Designing a minibinder for an IrrE N-terminal-like domain

An aspartate sits on a helix right beside a patch of greasy and aromatic side chains. That is the site addressed here, on an IrrE N-terminal-like domain-containing protein from Campylobacterales, and the starting minibinder, 78 residues long, meets it with helices 3 and 4.

Target: MSEARYTKEQISNLAADVLEFYSNKQYPVKVLSIAHNLGLQVFKTTFSRDDVSGMLKAQEAKIYIAESDGIRRQRFSIAHEIGHYVLHYKGNIFAEKEEKKHISYRNNLSSLGFSIKEIEANFFAANLLMPQDRVKELYEQGFSLYEIADFFQVSYAAMAHRFDFLGYD

Starting binder: EEDDEDLTEEERERRRAGREAVRLFVRIARRILAEHGATRATRLALFFLYLAFVAFLRQLGVSKSEDELRREFRSIMR

Backbone model:
Amino acid sequence: MSEARYTKEQISNLAADVLEFYSNKQYPVKVLSIAHNLGLQVFKTTFSRDDVSGMLKAQEAKIYIAESDGIRRQRFSIAHEIGHYVLHYKGNIFAEKEEKKHISYRNNLSSLGFSIKEIEANFFAANLLMPQDRVKELYEQGFSLYEIADFFQVSYAAMAHRFDFLGYD
Amino acid sequence: EEDDEDLTEEERERRRAGREAVRLFVRIARRILAEHGATRATRLALFFLYLAFVAFLRQLGVSKSEDELRREFRSIMR
């Protein structure tokens, strides 16, 4: 599909750089502030399709998220669209104005495992919202998955996936 | 990585291109900062310049230069 895929290390490094230079380094991560510092506006909207969780209009620097989603899902959706902006908007500085919008569907396409860009954006969002070193610190202090998810204000499912990736029980 | 006997001329050229790209990035970034200062707009422009060079080095597959690019970017942005 894409000729040049990002490695997990590259995505982790980019998310870490965004956190270092475009966040206030407070937790839970203030994802709206990061979007703002990257020049993005975030809008809550009612999509005409119930299966749409977010949309990025990259050339307009606008993110739209589903108002009906719970707050933790909304935070993940924003981080996911930031991921598309950082990883997949090739025309941000030098490219043509080709991609007017990107529509992100709730889990249906990403669960199929065939959308490389969705997998990459999900991994970026996970790294942005649940930084490995901070998760490790809390895990080693004995906090449960649920306590750590609450600390980062992410869903329990998202933290469970993060634990699985990091090799935590 | 510096195992010279295993490197093809194509691999040596890719590594040279990677080193040149990092030097070019640093020169451009430093010039932009010198001419415009470390404003919010300038820092954002530098980030997207960095992303372009990440994409270029990714296509080359030269991990040493990718690591060096990131170190230089982080140093410039501090």

All structures and binding effects here are computed, and only experiments could confirm them. Each candidate mutates the best binder so far, called the reference, and is compared with it.

1. Problem: Does Y50I improve the predicted fit with the target? Solution: No, predicted binding is far worse. The binder's Y50, on helix 3, hydrogen-bonds to the target's aspartate, D17. Isoleucine is shorter and has no hydroxyl to offer a carboxylate, which may be why the candidate finds no reliable pose. The starting design remains the reference.

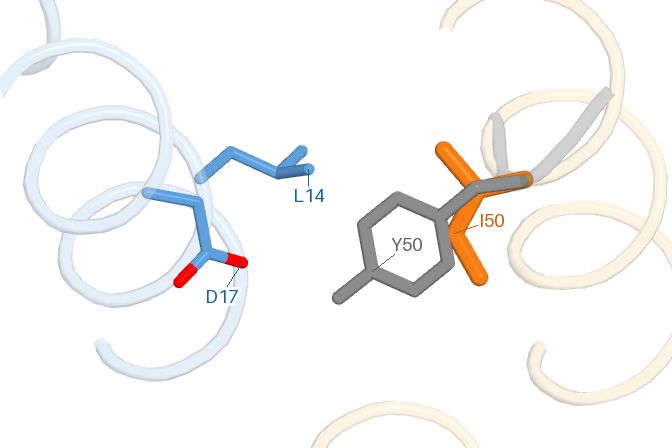
Y50I laid onto the reference's pose near target L14 and D17, with the old side chain gray, the new one orange and target residues blue. Here and below, any dashes link polar atoms that lie close in one sampled model; the text follows the consensus of the predictions, so the two can differ.

2. Problem: Would R58I+F73H+R74Y be preferred over the reference for engaging the target? Solution: No, the reference is predicted to bind far better. Its R58 lies against target A4 and Y6 and hydrogen-bonds to Y6. On helix 4, F73 and R74 rest on target F21, with R74 also salt-bridging to D17 and E20. The candidate cannot be placed with confidence, and the blame cannot be assigned to any one mutation.

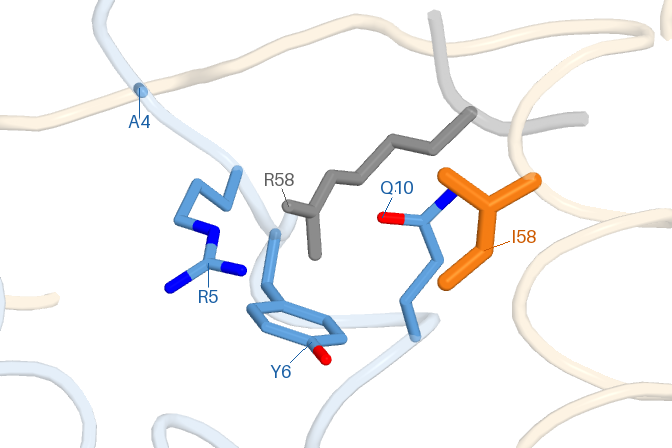
R58I beside target A4, R5, Y6 and Q10.

3. Problem: Does E68I leave predicted binding intact? Solution: Yes, and it improves it greatly. Neither side chain at this helix 4 position makes lasting contact with the target. Elsewhere, binder F48 and L51 gain packing against target K90, while A52 loses target F94. Isoleucine may steady the binder's own fold, but the contacts do not establish a cause. This candidate becomes the reference.

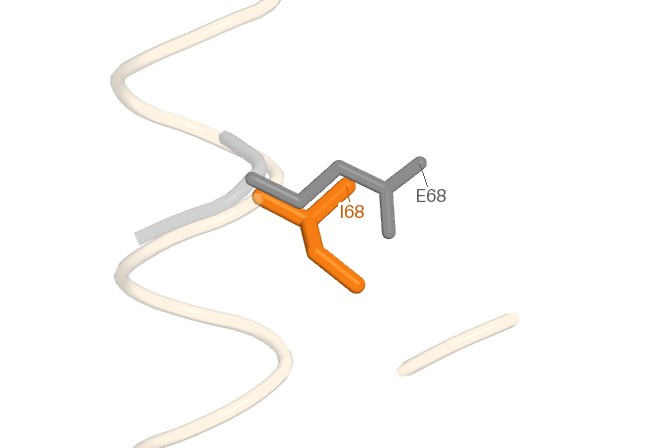
E68I, with no target residue near enough to draw.

4. Problem: Does R74Y make the modelled interface more complementary? Solution: Yes, predicted binding improves. The arginine's salt bridges to target D17 and E20 give way to a tyrosine that hydrogen-bonds to D17 and lies against D17, E20 and F21. Binder Y50 also settles against D17, though R43 and R58 lose hydrogen bonds to target Y22 and A4, respectively. A ring tipped with a hydroxyl seems well suited to a surface that is part acidic and part aromatic. R74Y is carried forward.

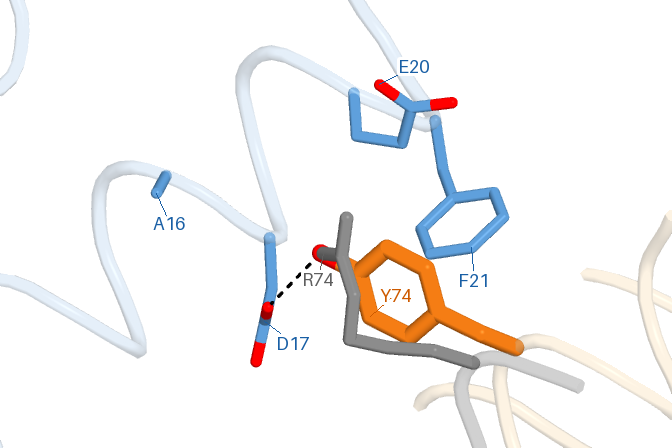
R74Y beside target A16, D17, E20 and F21.

5. Problem: Would A55L be favored over the reference? Solution: No, the reference has better predicted binding. The small A55 on helix 3 nestles against target G91, whereas leucine only grazes R5 and K90. Binder F48 and L51 lose their packing on K90, and a new salt bridge from binder R78 to target E20 does not compensate. The extra bulk probably holds the helix away from the target.

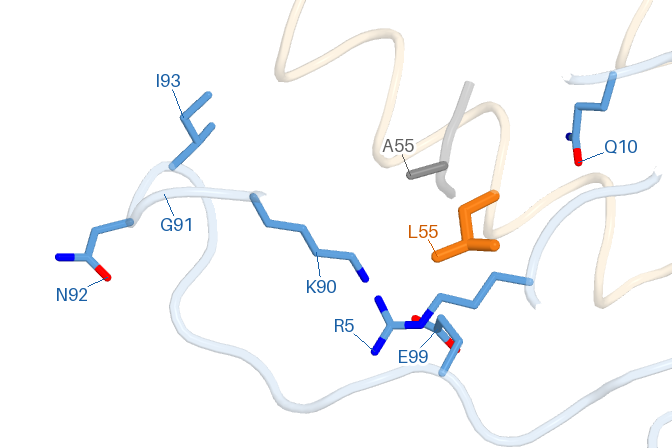
A55L among target R5, Q10, K90, G91, N92, I93 and E99.

6. Problem: Does V54F preserve predicted binding? Solution: Yes, it is essentially untouched. Valine on helix 3 just brushes target L14, while phenylalanine reaches Y6, Q10 and L14, and binder R58 regains its hydrogen bond to the A4 backbone. However, binder F48 and L51 come off target K90, and A55 comes off G91. Gains and losses appear to cancel, and the reference stays.

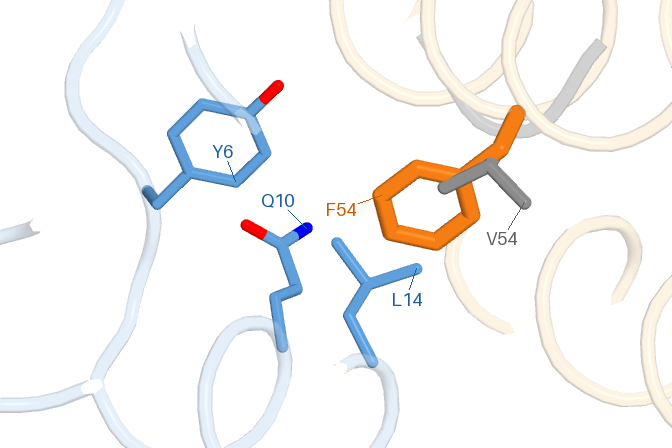
V54F beside target Y6, Q10 and L14.

7. Problem: Does Y50L+R58Y+R70Q improve the computed fit? Solution: No, predicted binding worsens sharply, and no dependable pose emerges. In the reference, Y50 hydrogen-bonds to target D17, R58 engages Y6 and Q10, and R70 on helix 4 lies on N13 and salt-bridges to D17. Losing both a hydroxyl and a positive charge at D17 is a plausible cause, though the mutations are not separated here.

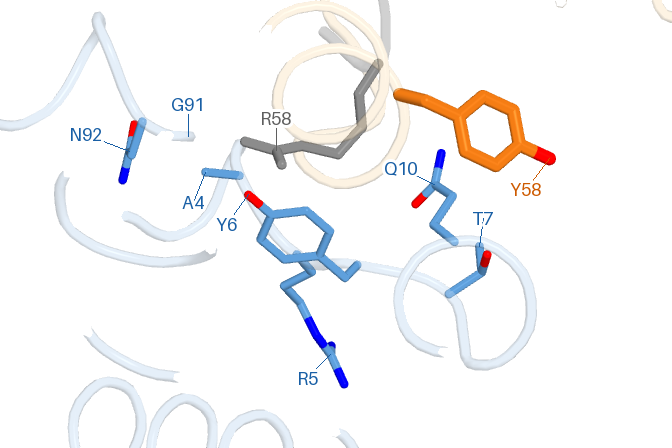
R58Y laid onto the reference's pose near target A4, R5, Y6, T7, Q10, G91 and N92.

8. Problem: Would R58P be preferred over the reference? Solution: No; neither is predicted to bind better. The arginine hydrogen-bonds to target Y6 and lies against Y6 and Q10. Proline merely skims Q10, while binder A55 picks up contact with Y6. Proline usually disrupts helices, but this position is near the end of helix 3, which may excuse it. The arginine's contacts look dispensable, although the reference keeps R58.

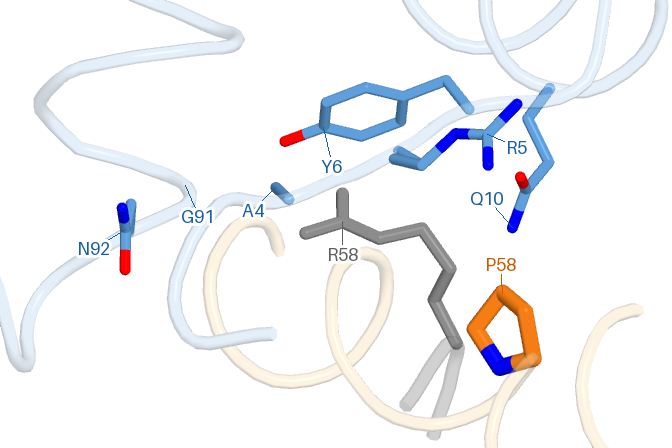
R58P near target A4, R5, Y6, Q10, G91 and N92.

9. Problem: Does F47N+F56M+R70S leave predicted binding intact? Solution: No, it impairs it severely, leaving the pose uncertain. Binder F47 on helix 3 normally sits against the hydrophobic trio of target V18, Y22 and L38, while F56 hardly reaches F94. Asparagine is a small, polar substitute for F47, and serine cannot reproduce R70's salt bridge to target D17. Either loss could matter, and a share for F56M cannot be excluded.

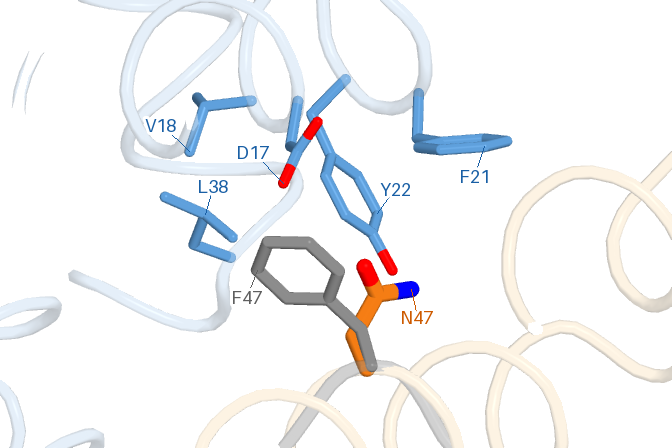
F47N laid onto the reference's pose near target D17, V18, F21, Y22 and L38.

10. Problem: Does A52K+V54F+Q59G improve complementarity in the model? Solution: Yes, predicted binding improves. On helix 3, A52 only grazes target K90 and I93, whereas lysine lies along K90 and hydrogen-bonds to the backbone of Y89, K90 and N92. Backbone carbonyls at the end of a helix are natural partners for its positive tip. F54 again reaches target Y6, Q10 and L14, this time with the K90 and G91 packing preserved, and binder R58 hydrogen-bonds to the A4 backbone. G59 gives up glutamine's faint contact with target A4 and F94. V54F alone was neutral, so its companions probably contribute, but their shares are unknown. All three are carried forward.

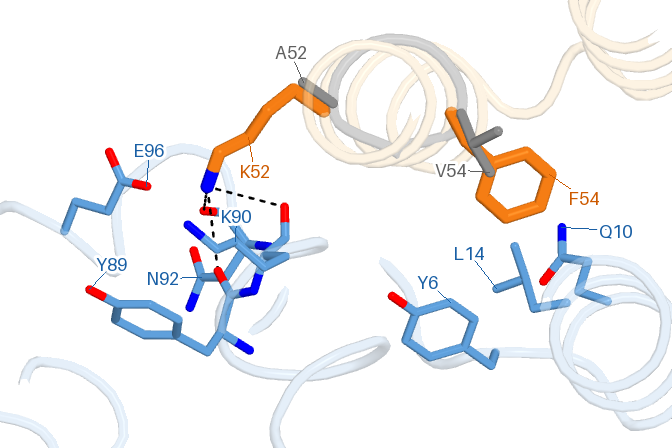
A52K and V54F with target Y6, Q10, L14, Y89, K90, N92 and E96.

11. Problem: Would L51Y engage the target better than the reference does? Solution: No, the reference is predicted to bind far better. Binder L51, in the middle of helix 3, fits against target V86 and K90. With tyrosine there, no convincing pose is found. The space probably cannot take a larger, rigid ring with a polar tip.

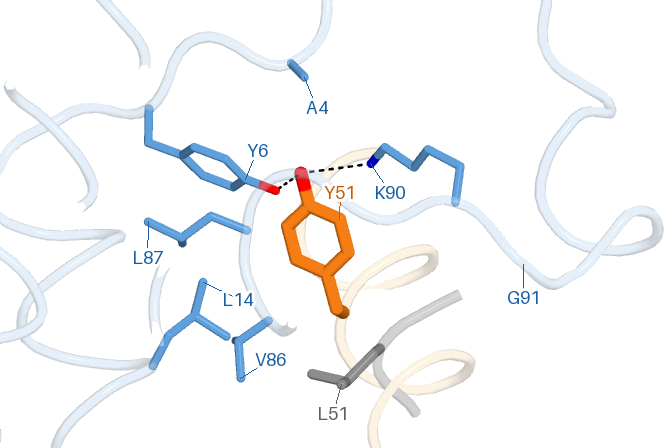
L51Y among target A4, Y6, L14, V86, L87, K90 and G91.

12. Problem: Does L44I+L51V+E66S preserve predicted binding? Solution: No, it impairs it greatly. On helix 3, L44 rests firmly on target Y22 and L38, but isoleucine only skims them, along with N37 and G39. V51 keeps leucine's partners, V86 and K90. On helix 4, serine drops E66's hydrogen bond to target Q10. Binder K52 also loses its bond to the Y89 backbone, while R43 regains target Y22 and F48 gains L38. Looser packing and lost hydrogen bonds may add up, with no single culprit identified.

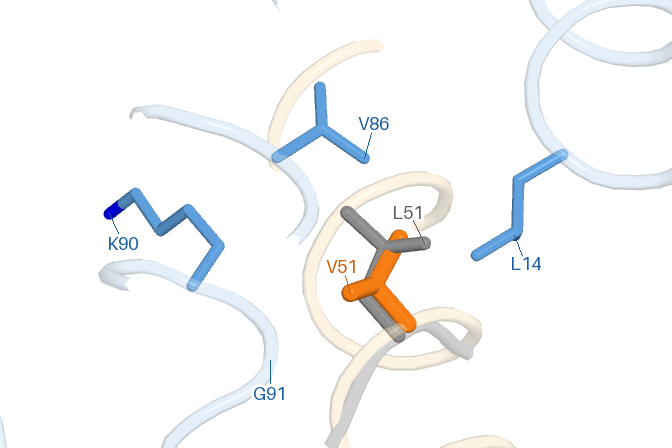
L51V beside target L14, V86, K90 and G91.

13. Problem: Does F48L+E66M+M77V improve the modelled fit? Solution: No, predicted binding is much worse, and the candidate has no trustworthy pose. In the reference, F48 lies against target Y85 and K90, E66 hydrogen-bonds to Q10, and M77, late in helix 4, covers F21. The mutations shrink two hydrophobic side chains and remove a hydrogen-bonding group, and any of these could be responsible.

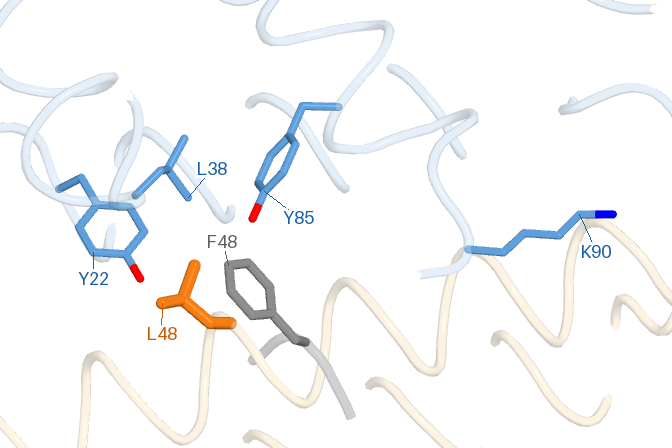
F48L near target Y22, L38, Y85 and K90.

14. Problem: Would Y50D be favored over the reference? Solution: No, the reference has far better predicted binding. Binder Y50 both leans on target D17 and hydrogen-bonds to it. Aspartate would bring a like charge toward D17, and the candidate finds no secure pose. Since uncharged isoleucine also fares badly here, the common problem is probably the loss of tyrosine's reach and hydroxyl.

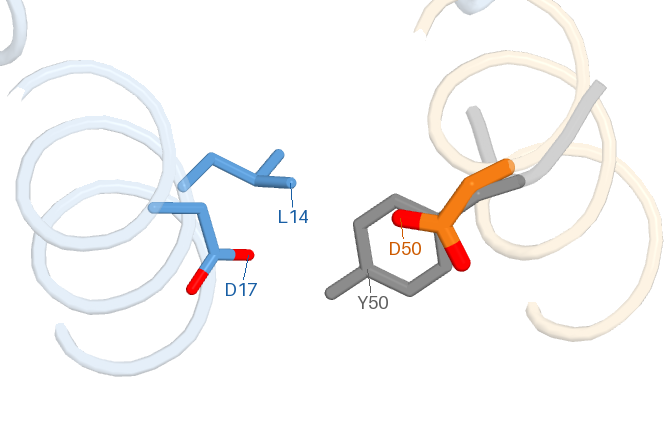
Y50D laid onto the reference's pose near target L14 and D17.

15. Problem: Does F47Y leave predicted binding intact? Solution: No, it impairs it heavily. Tyrosine keeps phenylalanine's contacts with target Y22 and L38 but loses V18. Binder F48 and L51 also slip off target K90, and Y50 no longer leans on D17. The only addition is a hydroxyl, which suggests that this hydrophobic spot has neither room nor a partner for one.

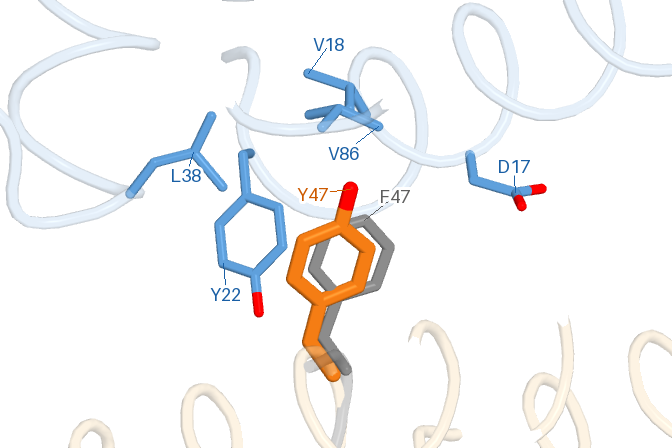
F47Y among target D17, V18, Y22, L38 and V86.

16. Problem: Does R70Y improve the predicted fit with the target? Solution: No, predicted binding worsens greatly, with no reliable pose. Binder R70 lies along target N13, hydrogen-bonds to its backbone and salt-bridges to D17. Tyrosine lacks the charge and flexibility that this arrangement seems to need, as the same swap helps at position 74. The earlier candidates carrying glutamine or serine here agree, though they include other mutations.

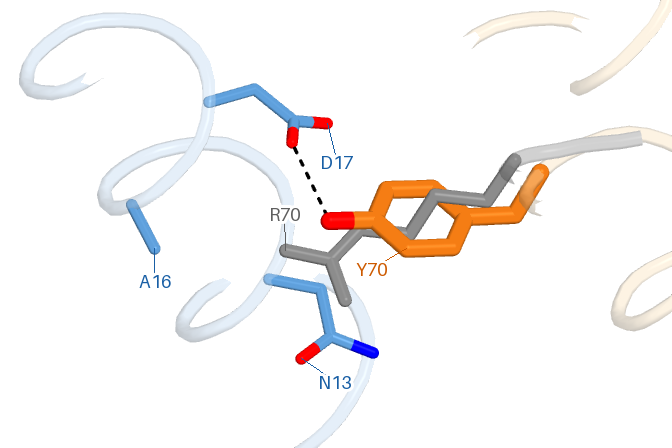
R70Y beside target N13, A16 and D17.

The best design overall is candidate 10, which carries A52K+V54F+Q59G+E68I+R74Y. It has a confidently modelled interface and is predicted to bind far better than the starting design.

Final binder: EEDDEDLTEEERERRRAGREAVRLFVRIARRILAEHGATRATRLALFFLYLKFFAFLRGLGVSKSEDILRREFYSIMR

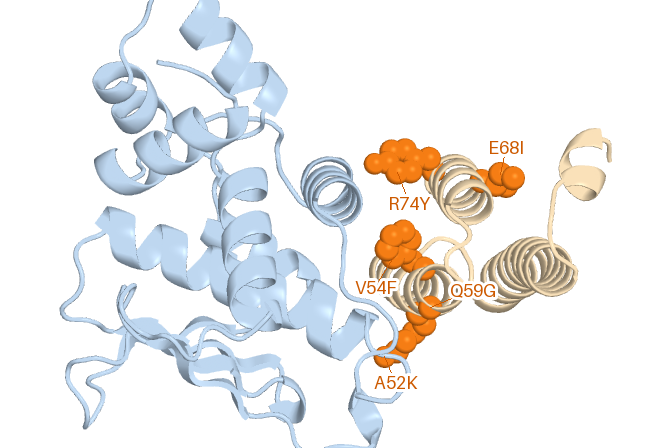
The final complex, with the target pale blue, the binder pale orange and the side chains that differ from the start as orange spheres.

What does this target want? The predictions favor surrounding its D17 with binder tyrosines at 50 and 74 and an arginine at 70. Next door, they favor close hydrophobic packing: phenylalanine at 47 against target V18, Y22 and L38, leucine at 51 against V86 and K90, and a small alanine at 55 against G91. Isoleucine at 68 is strongly favored even without steady target contact.

Other preferences rest on combined mutations and are less certain. These include binder K52 reaching the target backbone around K90, F54 with G59, L44 and F48 flanking the hydrophobic patch, E66 at target Q10, and F73 and M77 over F21. Position 58 appears more forgiving.

The predictions argue against removing the tyrosine at 50 or the arginine at 70, adding a hydroxyl at 47, and putting larger side chains at 51 or 55.